Biochemist: The target is the divalent-cation tolerance protein CutA from Desulfomicrobiaceae: MAAHVILYVTVPDEATAKTVGRALLENREAACVNILPGMRSMYWWEDAIEEAQEVVLVVKTCRHVVEAARQRIVAMHPYAVPCVIGWDMHYGHPPFLEWLEDQCAAAHQG

The starting binder is a nanobody, numbered sequentially along its chain: QVQLVESGGGLVQAGGSLRLSCTASGRTSSIHKMAWFRQAPGKEREFLATVWWSDGSTYYMDSVKGRFTISRDKGKNTVYLQMDSLKPEDTAVYYCTAVEDRPHTDPYWGQGTQVTVSS

A model of the two together, with the target as the first chain:
Amino acid sequence: MAAHVILYVTVPDEATAKTVGRALLENREAACVNILPGMRSMYWWEDAIEEAQEVVLVVKTCRHVVEAARQRIVAMHPYAVPCVIGWDMHYGHPPFLEWLEDQCAAAHQG
Amino acid sequence: QVQLVESGGGLVQAGGSLRLSCTASGRTSSIHKMAWFRQAPGKEREFLATVWWSDGSTYYMDSVKGRFTISRDKGKNTVYLQMDSLKPEDTAVYYCTAVEDRPHTDPYWGQGTQVTVSS
């Protein structure tokens, strides 16, 4: 299992993405986040395919905090069953990965 | 639809306590979870706590953990926020939200209730 993880999170709007992203950063559950507006979702709901405009929140984090990050995202998320999925970073620029670890290792015990 | 009405706000001295209530009406059978946010003048909206409707489990932001308690009464379709050890920094408009058990929908928001903590 890789030490570095990307989470792909969909949210309804930029305000939600900012609120969640800031909370993850402040709690050292992410090193950085990317907020990508302009995403359009299509999905089945009951007997129809529905469509929505949404935002992607990309979370760059570490294995040791990713479960805490997932729990915070779900708790703050305005959907009942939010999309919070992830994959391992198999490769990255070594200084960036080191920086990423440093951001997630700076524990602020509260 | 679901309508949310907050109550219980007011003026309180630092160190005091307040209990906010938020009652849901309308099609409340679909509520999955409810939450409290606040917004102070000139600041961005801040998430505080969530309660999951079915089992009553909770989640708190560190800024309020230990001082604030979220709870719900399913029979009254009401979520509460008990606020203890209030500080001037807690001065804000407090909003409740409700999330439906449905994908990709915006939450319902209440109108907000003002809490003012004086020194």

Structural biologist: All structures and effects on binding here are computed, not measured.

Biochemist: True or false: H104K makes the nanobody a weaker binder.

Structural biologist: False, it is predicted to bind more strongly, and becomes the working design. The histidine in CDR3 rests against target Y43 and Y79 and hydrogen-bonds to E54. Lysine keeps those aromatic neighbours, reaches target A52 and forms a salt bridge with E54. A long chain with a positive tip plausibly suits rings beside an acid, though contacts also appear elsewhere, including a salt bridge from binder E44 to target R22.

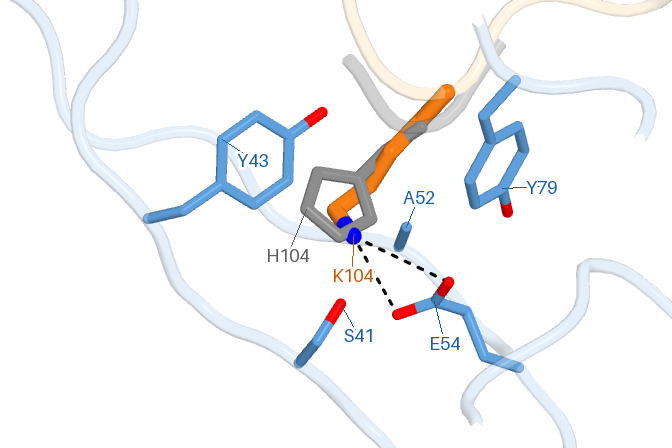
H104K, with the old side chain gray, the new one orange, and target residues including Y43, E54 and Y79 blue. Throughout, dashed lines are the polar contacts of just the one model drawn; a bond that most other predictions lack is treated as absent in the text.

Biochemist: What is the expected outcome of Y59S?

Structural biologist: Probably diminished binding, so Y59 stays. This CDR2 tyrosine lies across Q71, R72 and A75 on a target helix and hydrogen-bonds to R72. Serine only grazes A75. A new salt bridge from binder D62 to target R72 apparently cannot make up for the missing ring.

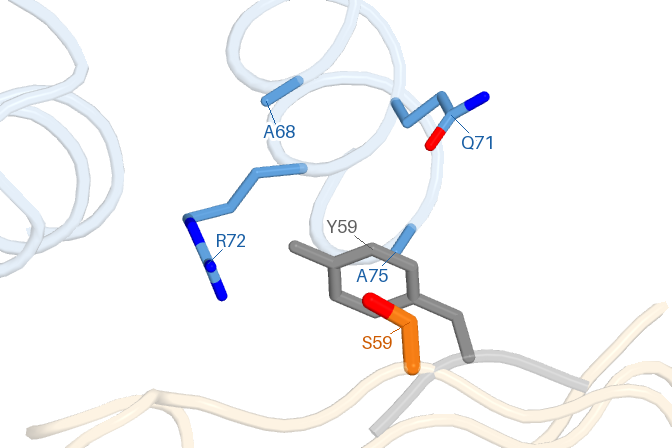
Y59S beside target Q71, R72 and A75.

Biochemist: Might the K104M mutant bind more poorly?

Structural biologist: Yes, poorer binding is expected, and lysine stays. Methionine still meets target Y43 and Y79 but loses A52 and the salt bridge to E54. Binder H32 also loses its hydrogen bond to the target backbone. A similar length without a polar tip seems insufficient.

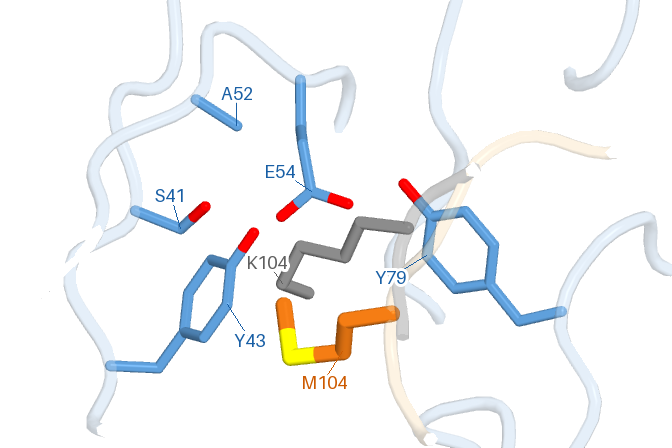
K104M among target Y43, A52, E54 and Y79.

Biochemist: H32V/K104L: good idea or bad idea for binding?

Structural biologist: Bad idea; predicted binding drops, and neither is kept. In CDR1, valine touches target A80 but lacks histidine's hydrogen bond to its backbone. Leucine sits against target Y43, E54 and Y79 with no charge to pair with the acid. Either loss could be responsible.

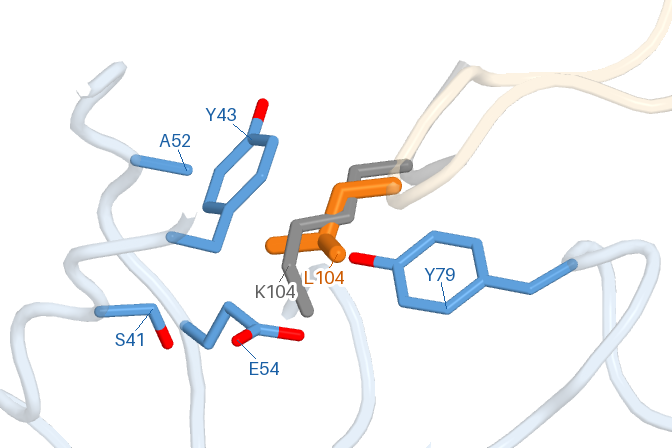
K104L among target Y43, E54 and Y79.

Biochemist: True or false: Y59R weakens binding.

Structural biologist: True, predicted binding is far weaker, so tyrosine remains. The mutant cannot be placed reliably on the target, leaving no new contacts to interpret. One possibility is repulsion from target R72, which the tyrosine hydrogen-bonds to.

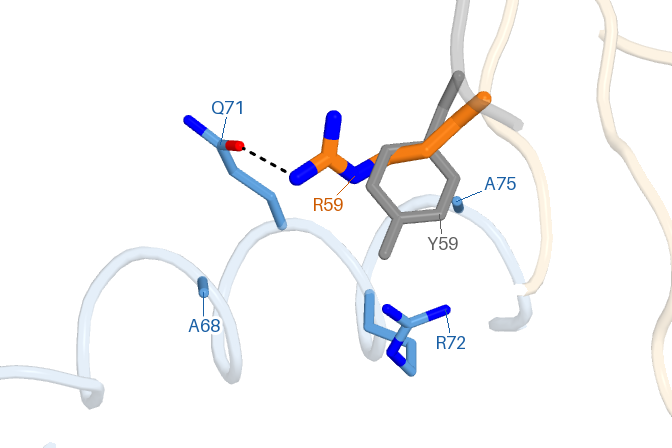
Y59R near target Q71, R72 and A75.

Biochemist: What should we expect from P107F?

Structural biologist: Probably improved binding, and it joins the working design. Proline at this CDR3 position touches only target P78, whereas phenylalanine covers H77 as well. The larger ring likely buries more of that target loop.

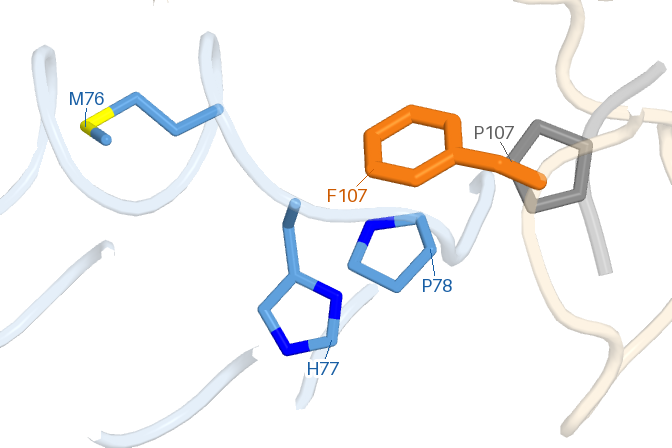
P107F beside target M76, H77 and P78.

Biochemist: Might K33L/K104H/F107P be expected to bind more poorly?

Structural biologist: Yes, far poorer binding is expected, with no dependable bound arrangement, so it is set aside. The substitutions at 104 and 107 restore starting residues, making this the original nanobody plus K33L. That points to binder K33 in CDR1, which hydrogen-bonds to the backbone of target V74 and H77 as a leucine side chain cannot.

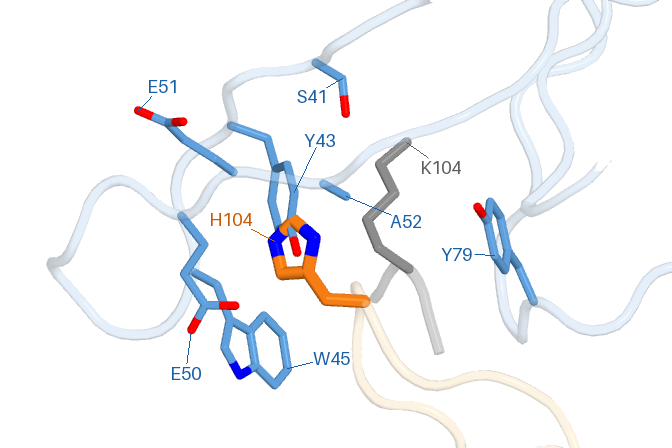
K104H, with the mutant laid onto the earlier design's pose, near target Y43, W45 and Y79.

Biochemist: And K104H alone, good idea or bad?

Structural biologist: Neither, really. Predicted binding holds steady, and the working design keeps lysine. Histidine contacts target Y43, E54 and Y79 without the salt bridge. Lysine's earlier advantage does not show with binder F107 present, and the contacts do not explain why.

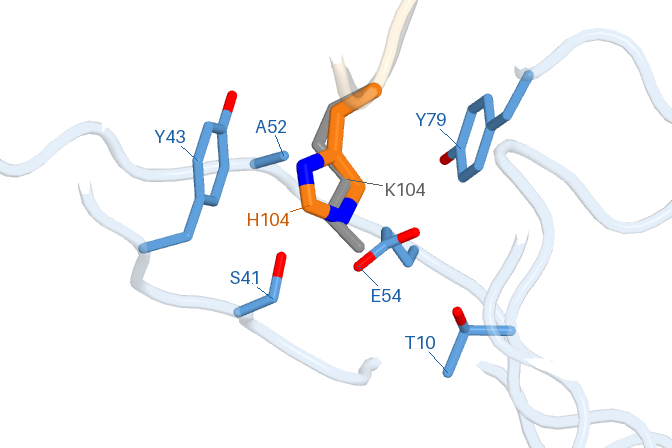
K104H among target Y43, E54 and Y79.

Biochemist: True or false: Y59H/D101Y/P103V makes a weaker binder.

Structural biologist: True, it is predicted to be weaker, and none carries forward. Histidine still lies on target Q71, R72 and A75 but loses the hydrogen bond to R72. In CDR3, valine keeps proline's contact with target W45 but gives up Y43, while either residue at 101 merely brushes target A80. Binder positions 59 and 103 are the likelier causes, though they cannot be separated.

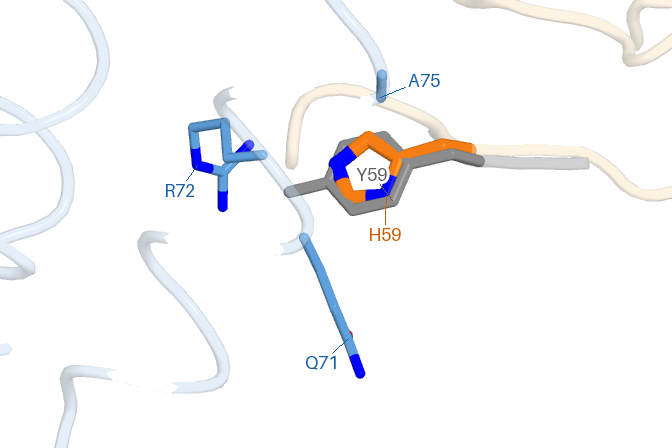
Y59H beside target Q71, R72 and A75.

Biochemist: What is the likely effect of T50Q?

Structural biologist: Probably greatly diminished binding, so threonine stays. This small CDR2 residue sits against target A75 and hydrogen-bonds to its backbone. The mutant yields no trustworthy complex. Glutamine can also form hydrogen bonds, so its extra length may be the trouble in such close quarters.

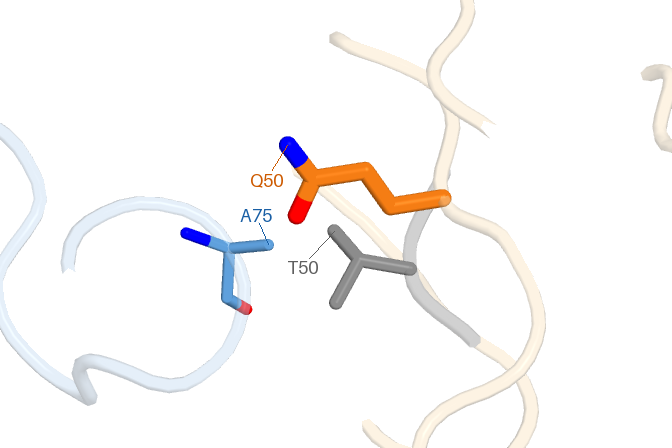
T50Q beside target A75.

Biochemist: Might W52Y bind less well?

Structural biologist: Yes, poorer binding is expected, and W52 is retained. The CDR2 tryptophan presses on target A75, while tyrosine only skims V74 and A75. Alanine protrudes very little, so the broader indole may be needed to meet it from here.

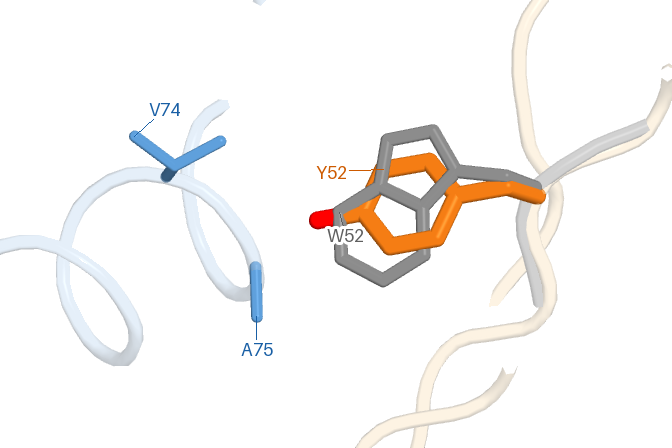
W52Y beside target V74 and A75.

Biochemist: D106Y/F107L: good or bad for binding?

Structural biologist: Bad; modelled binding drops, and the working design is unchanged. Binder D106 touches target P12 but lies near the like-charged D13. Tyrosine removes that charge yet finds no lasting contact. Leucine holds target P78 and loses H77. The lost packing may outweigh any relief from repulsion.

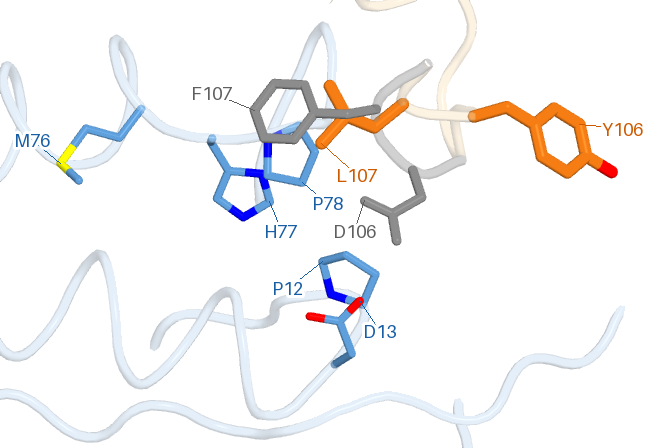
D106Y/F107L near target P12, D13, H77 and P78.

Biochemist: True or false: K104Y weakens the nanobody's binding.

Structural biologist: True, according to the prediction, so lysine stays. Tyrosine contacts the same target residues, Y43, E54 and Y79, but forms no salt bridge. Since histidine manages without one in this background, tyrosine's greater bulk may also count against it.

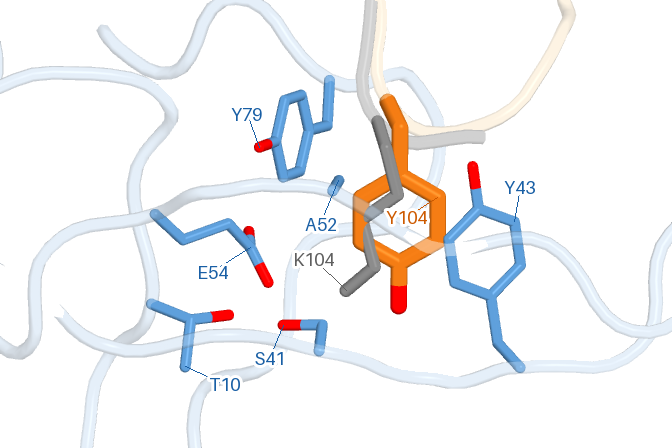
K104Y among target Y43, E54 and Y79.

Biochemist: What is the expected outcome of S54D/T105S/D106N?

Structural biologist: Probably improved binding, and all three enter the working design. Asparagine keeps the contact with target P12 and hydrogen-bonds to D13, replacing a close approach of two acids. Serine 105 hydrogen-bonds to the backbone of target P78, which threonine only brushes. Binder position 54 in CDR2 has no consistent contact before or after. The CDR3 pair offers the plausible chemistry, but no substitution is isolated.

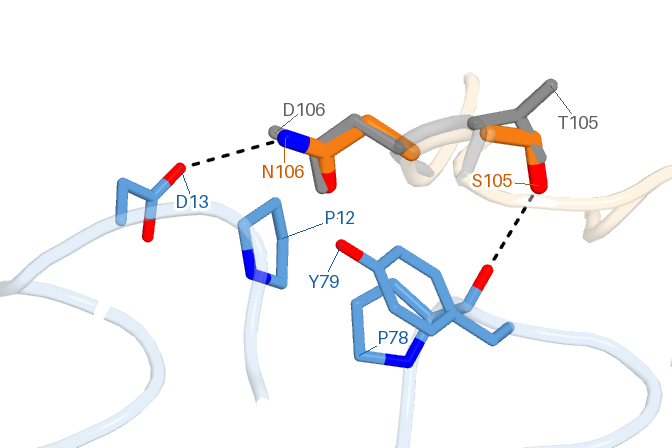
T105S/D106N near target P12, D13, P78 and Y79.

Biochemist: Might the D101I mutant bind more poorly?

Structural biologist: No; predicted binding is similar, and aspartate stays. Both side chains scarcely reach target A80, which may be why exchanging an acid for a hydrophobic group matters so little.

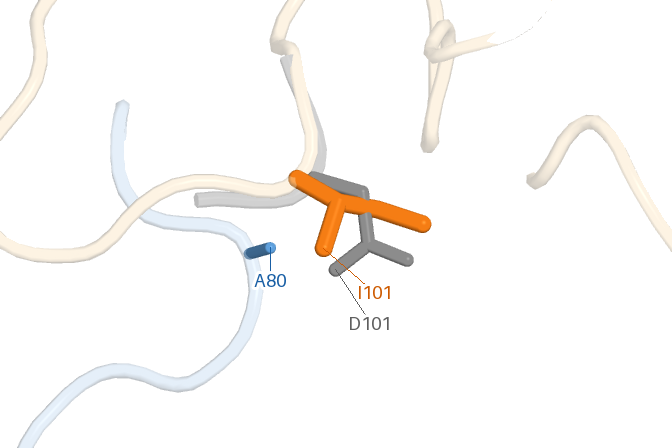
D101I near target A80.

Biochemist: Y59W/E100I: good idea or bad idea?

Structural biologist: Good idea, predicted affinity rises, and both join the working design. Tryptophan lies on target R72 and A75, giving up tyrosine's Q71 contact and hydrogen bond to R72. Binder position 100 in CDR3 hardly meets target A80 either way. The contacts do not explain the gain; a broader ring or the removal of a negative charge could contribute.

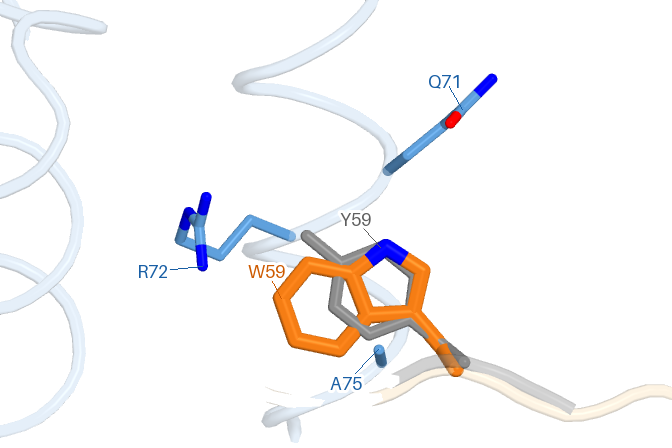
Y59W beside target Q71, R72 and A75.

Biochemist: True or false: W59Y/F107Y makes a weaker binder.

Structural biologist: False; its computed binding barely shifts, so the working design stands. Tyrosine 59 recovers target Q71 and the hydrogen bond to R72. Tyrosine 107 keeps target P78 and trades the H77 contact for a hydrogen bond to the M76 backbone. Both positions seem to accept either ring, although opposing effects could cancel.

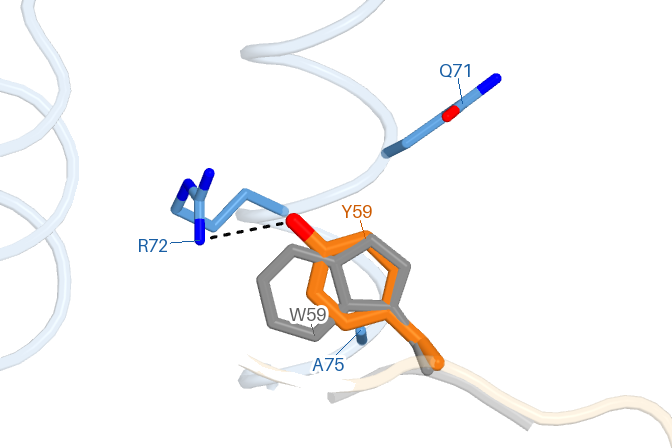
W59Y beside target Q71, R72 and A75.

Biochemist: What should we expect from R102Y/S105F/F107I?

Structural biologist: Probably greatly diminished binding, and none is kept. Binder R102 rests on target W45 and forms a salt bridge with E50; tyrosine loses both and touches V81 instead. Phenylalanine 105 settles against target Y79, which serine only grazes, and isoleucine 107 keeps target P78 but loses H77. Binder K104 also leaves target Y43, A52 and E54, suggesting that the substitutions together displace CDR3.

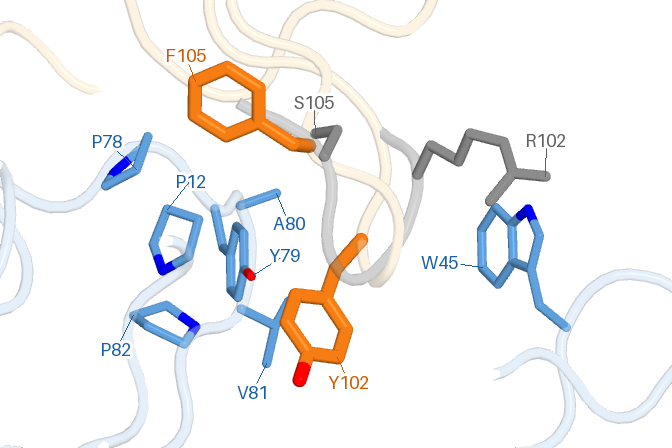
R102Y/S105F near target W45, Y79 and V81.

Biochemist: Might T50Y/P103Y be expected to bind more poorly?

Structural biologist: Yes, far poorer binding is expected, and the mutant is dropped. It has no reliable placement on the target. In the working design, T50 fits against target A75 and P103 against target Y43 and W45. Crowding at 50 would agree with T50Q, but losing the proline could also reshape CDR3.

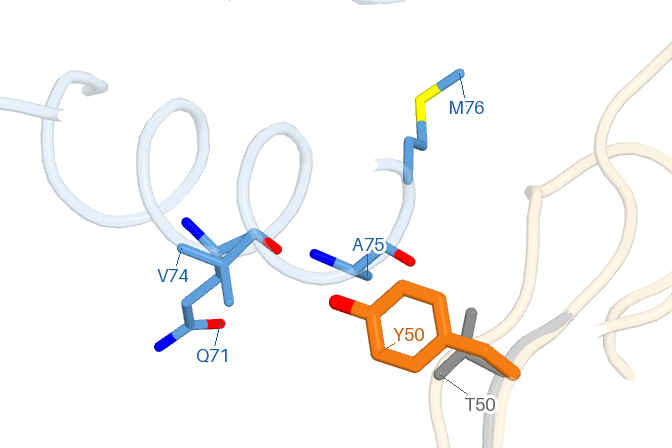
T50Y, with the mutant laid onto the earlier design's pose, near target V74, A75 and M76.

Biochemist: Which design comes out best overall?

Structural biologist: The one carrying S54D/Y59W/E100I/H104K/T105S/D106N/P107F. It is predicted to bind far better than the start, with a confidently modelled interface. Its sequence is: QVQLVESGGGLVQAGGSLRLSCTASGRTSSIHKMAWFRQAPGKEREFLATVWWDDGSTWYMDSVKGRFTISRDKGKNTVYLQMDSLKPEDTAVYYCTAVIDRPKSNFYWGQGTQVTVSS

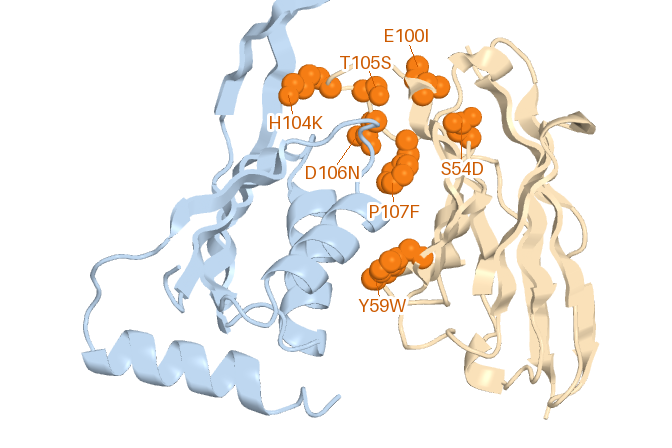
The whole final complex, with the target pale blue, the binder pale orange and side chains that differ from the start as orange spheres.

Biochemist: So what does this target want from a binder?

Structural biologist: Along target Q71 to A80, the predictions favor aromatic cover combined with hydrogen bonds to the backbone. That means tryptophan at binder position 52, tryptophan or tyrosine at 59, and phenylalanine or perhaps tyrosine at 107. Binder H32, K33 and a compact T50 supply the hydrogen bonds. Binder F47 and V99 also lie on this stretch, though no mutant tests them.

Where CDR3 meets the target's aromatic and acidic residues, they favor packing with complementary polarity: binder R102 by target W45 and E50, binder P103 on target Y43 and W45, lysine or possibly histidine at 104 by target E54, and a neutral hydrogen-bond donor at 106 by target D13. The preferences at 32, 102, 103 and 106 rest on combined substitutions and are less certain.

The predictions argue against longer or bulkier residues at binder position 50, leucine at 33, serine or arginine at 59, tyrosine at 52, and methionine or tyrosine at 104.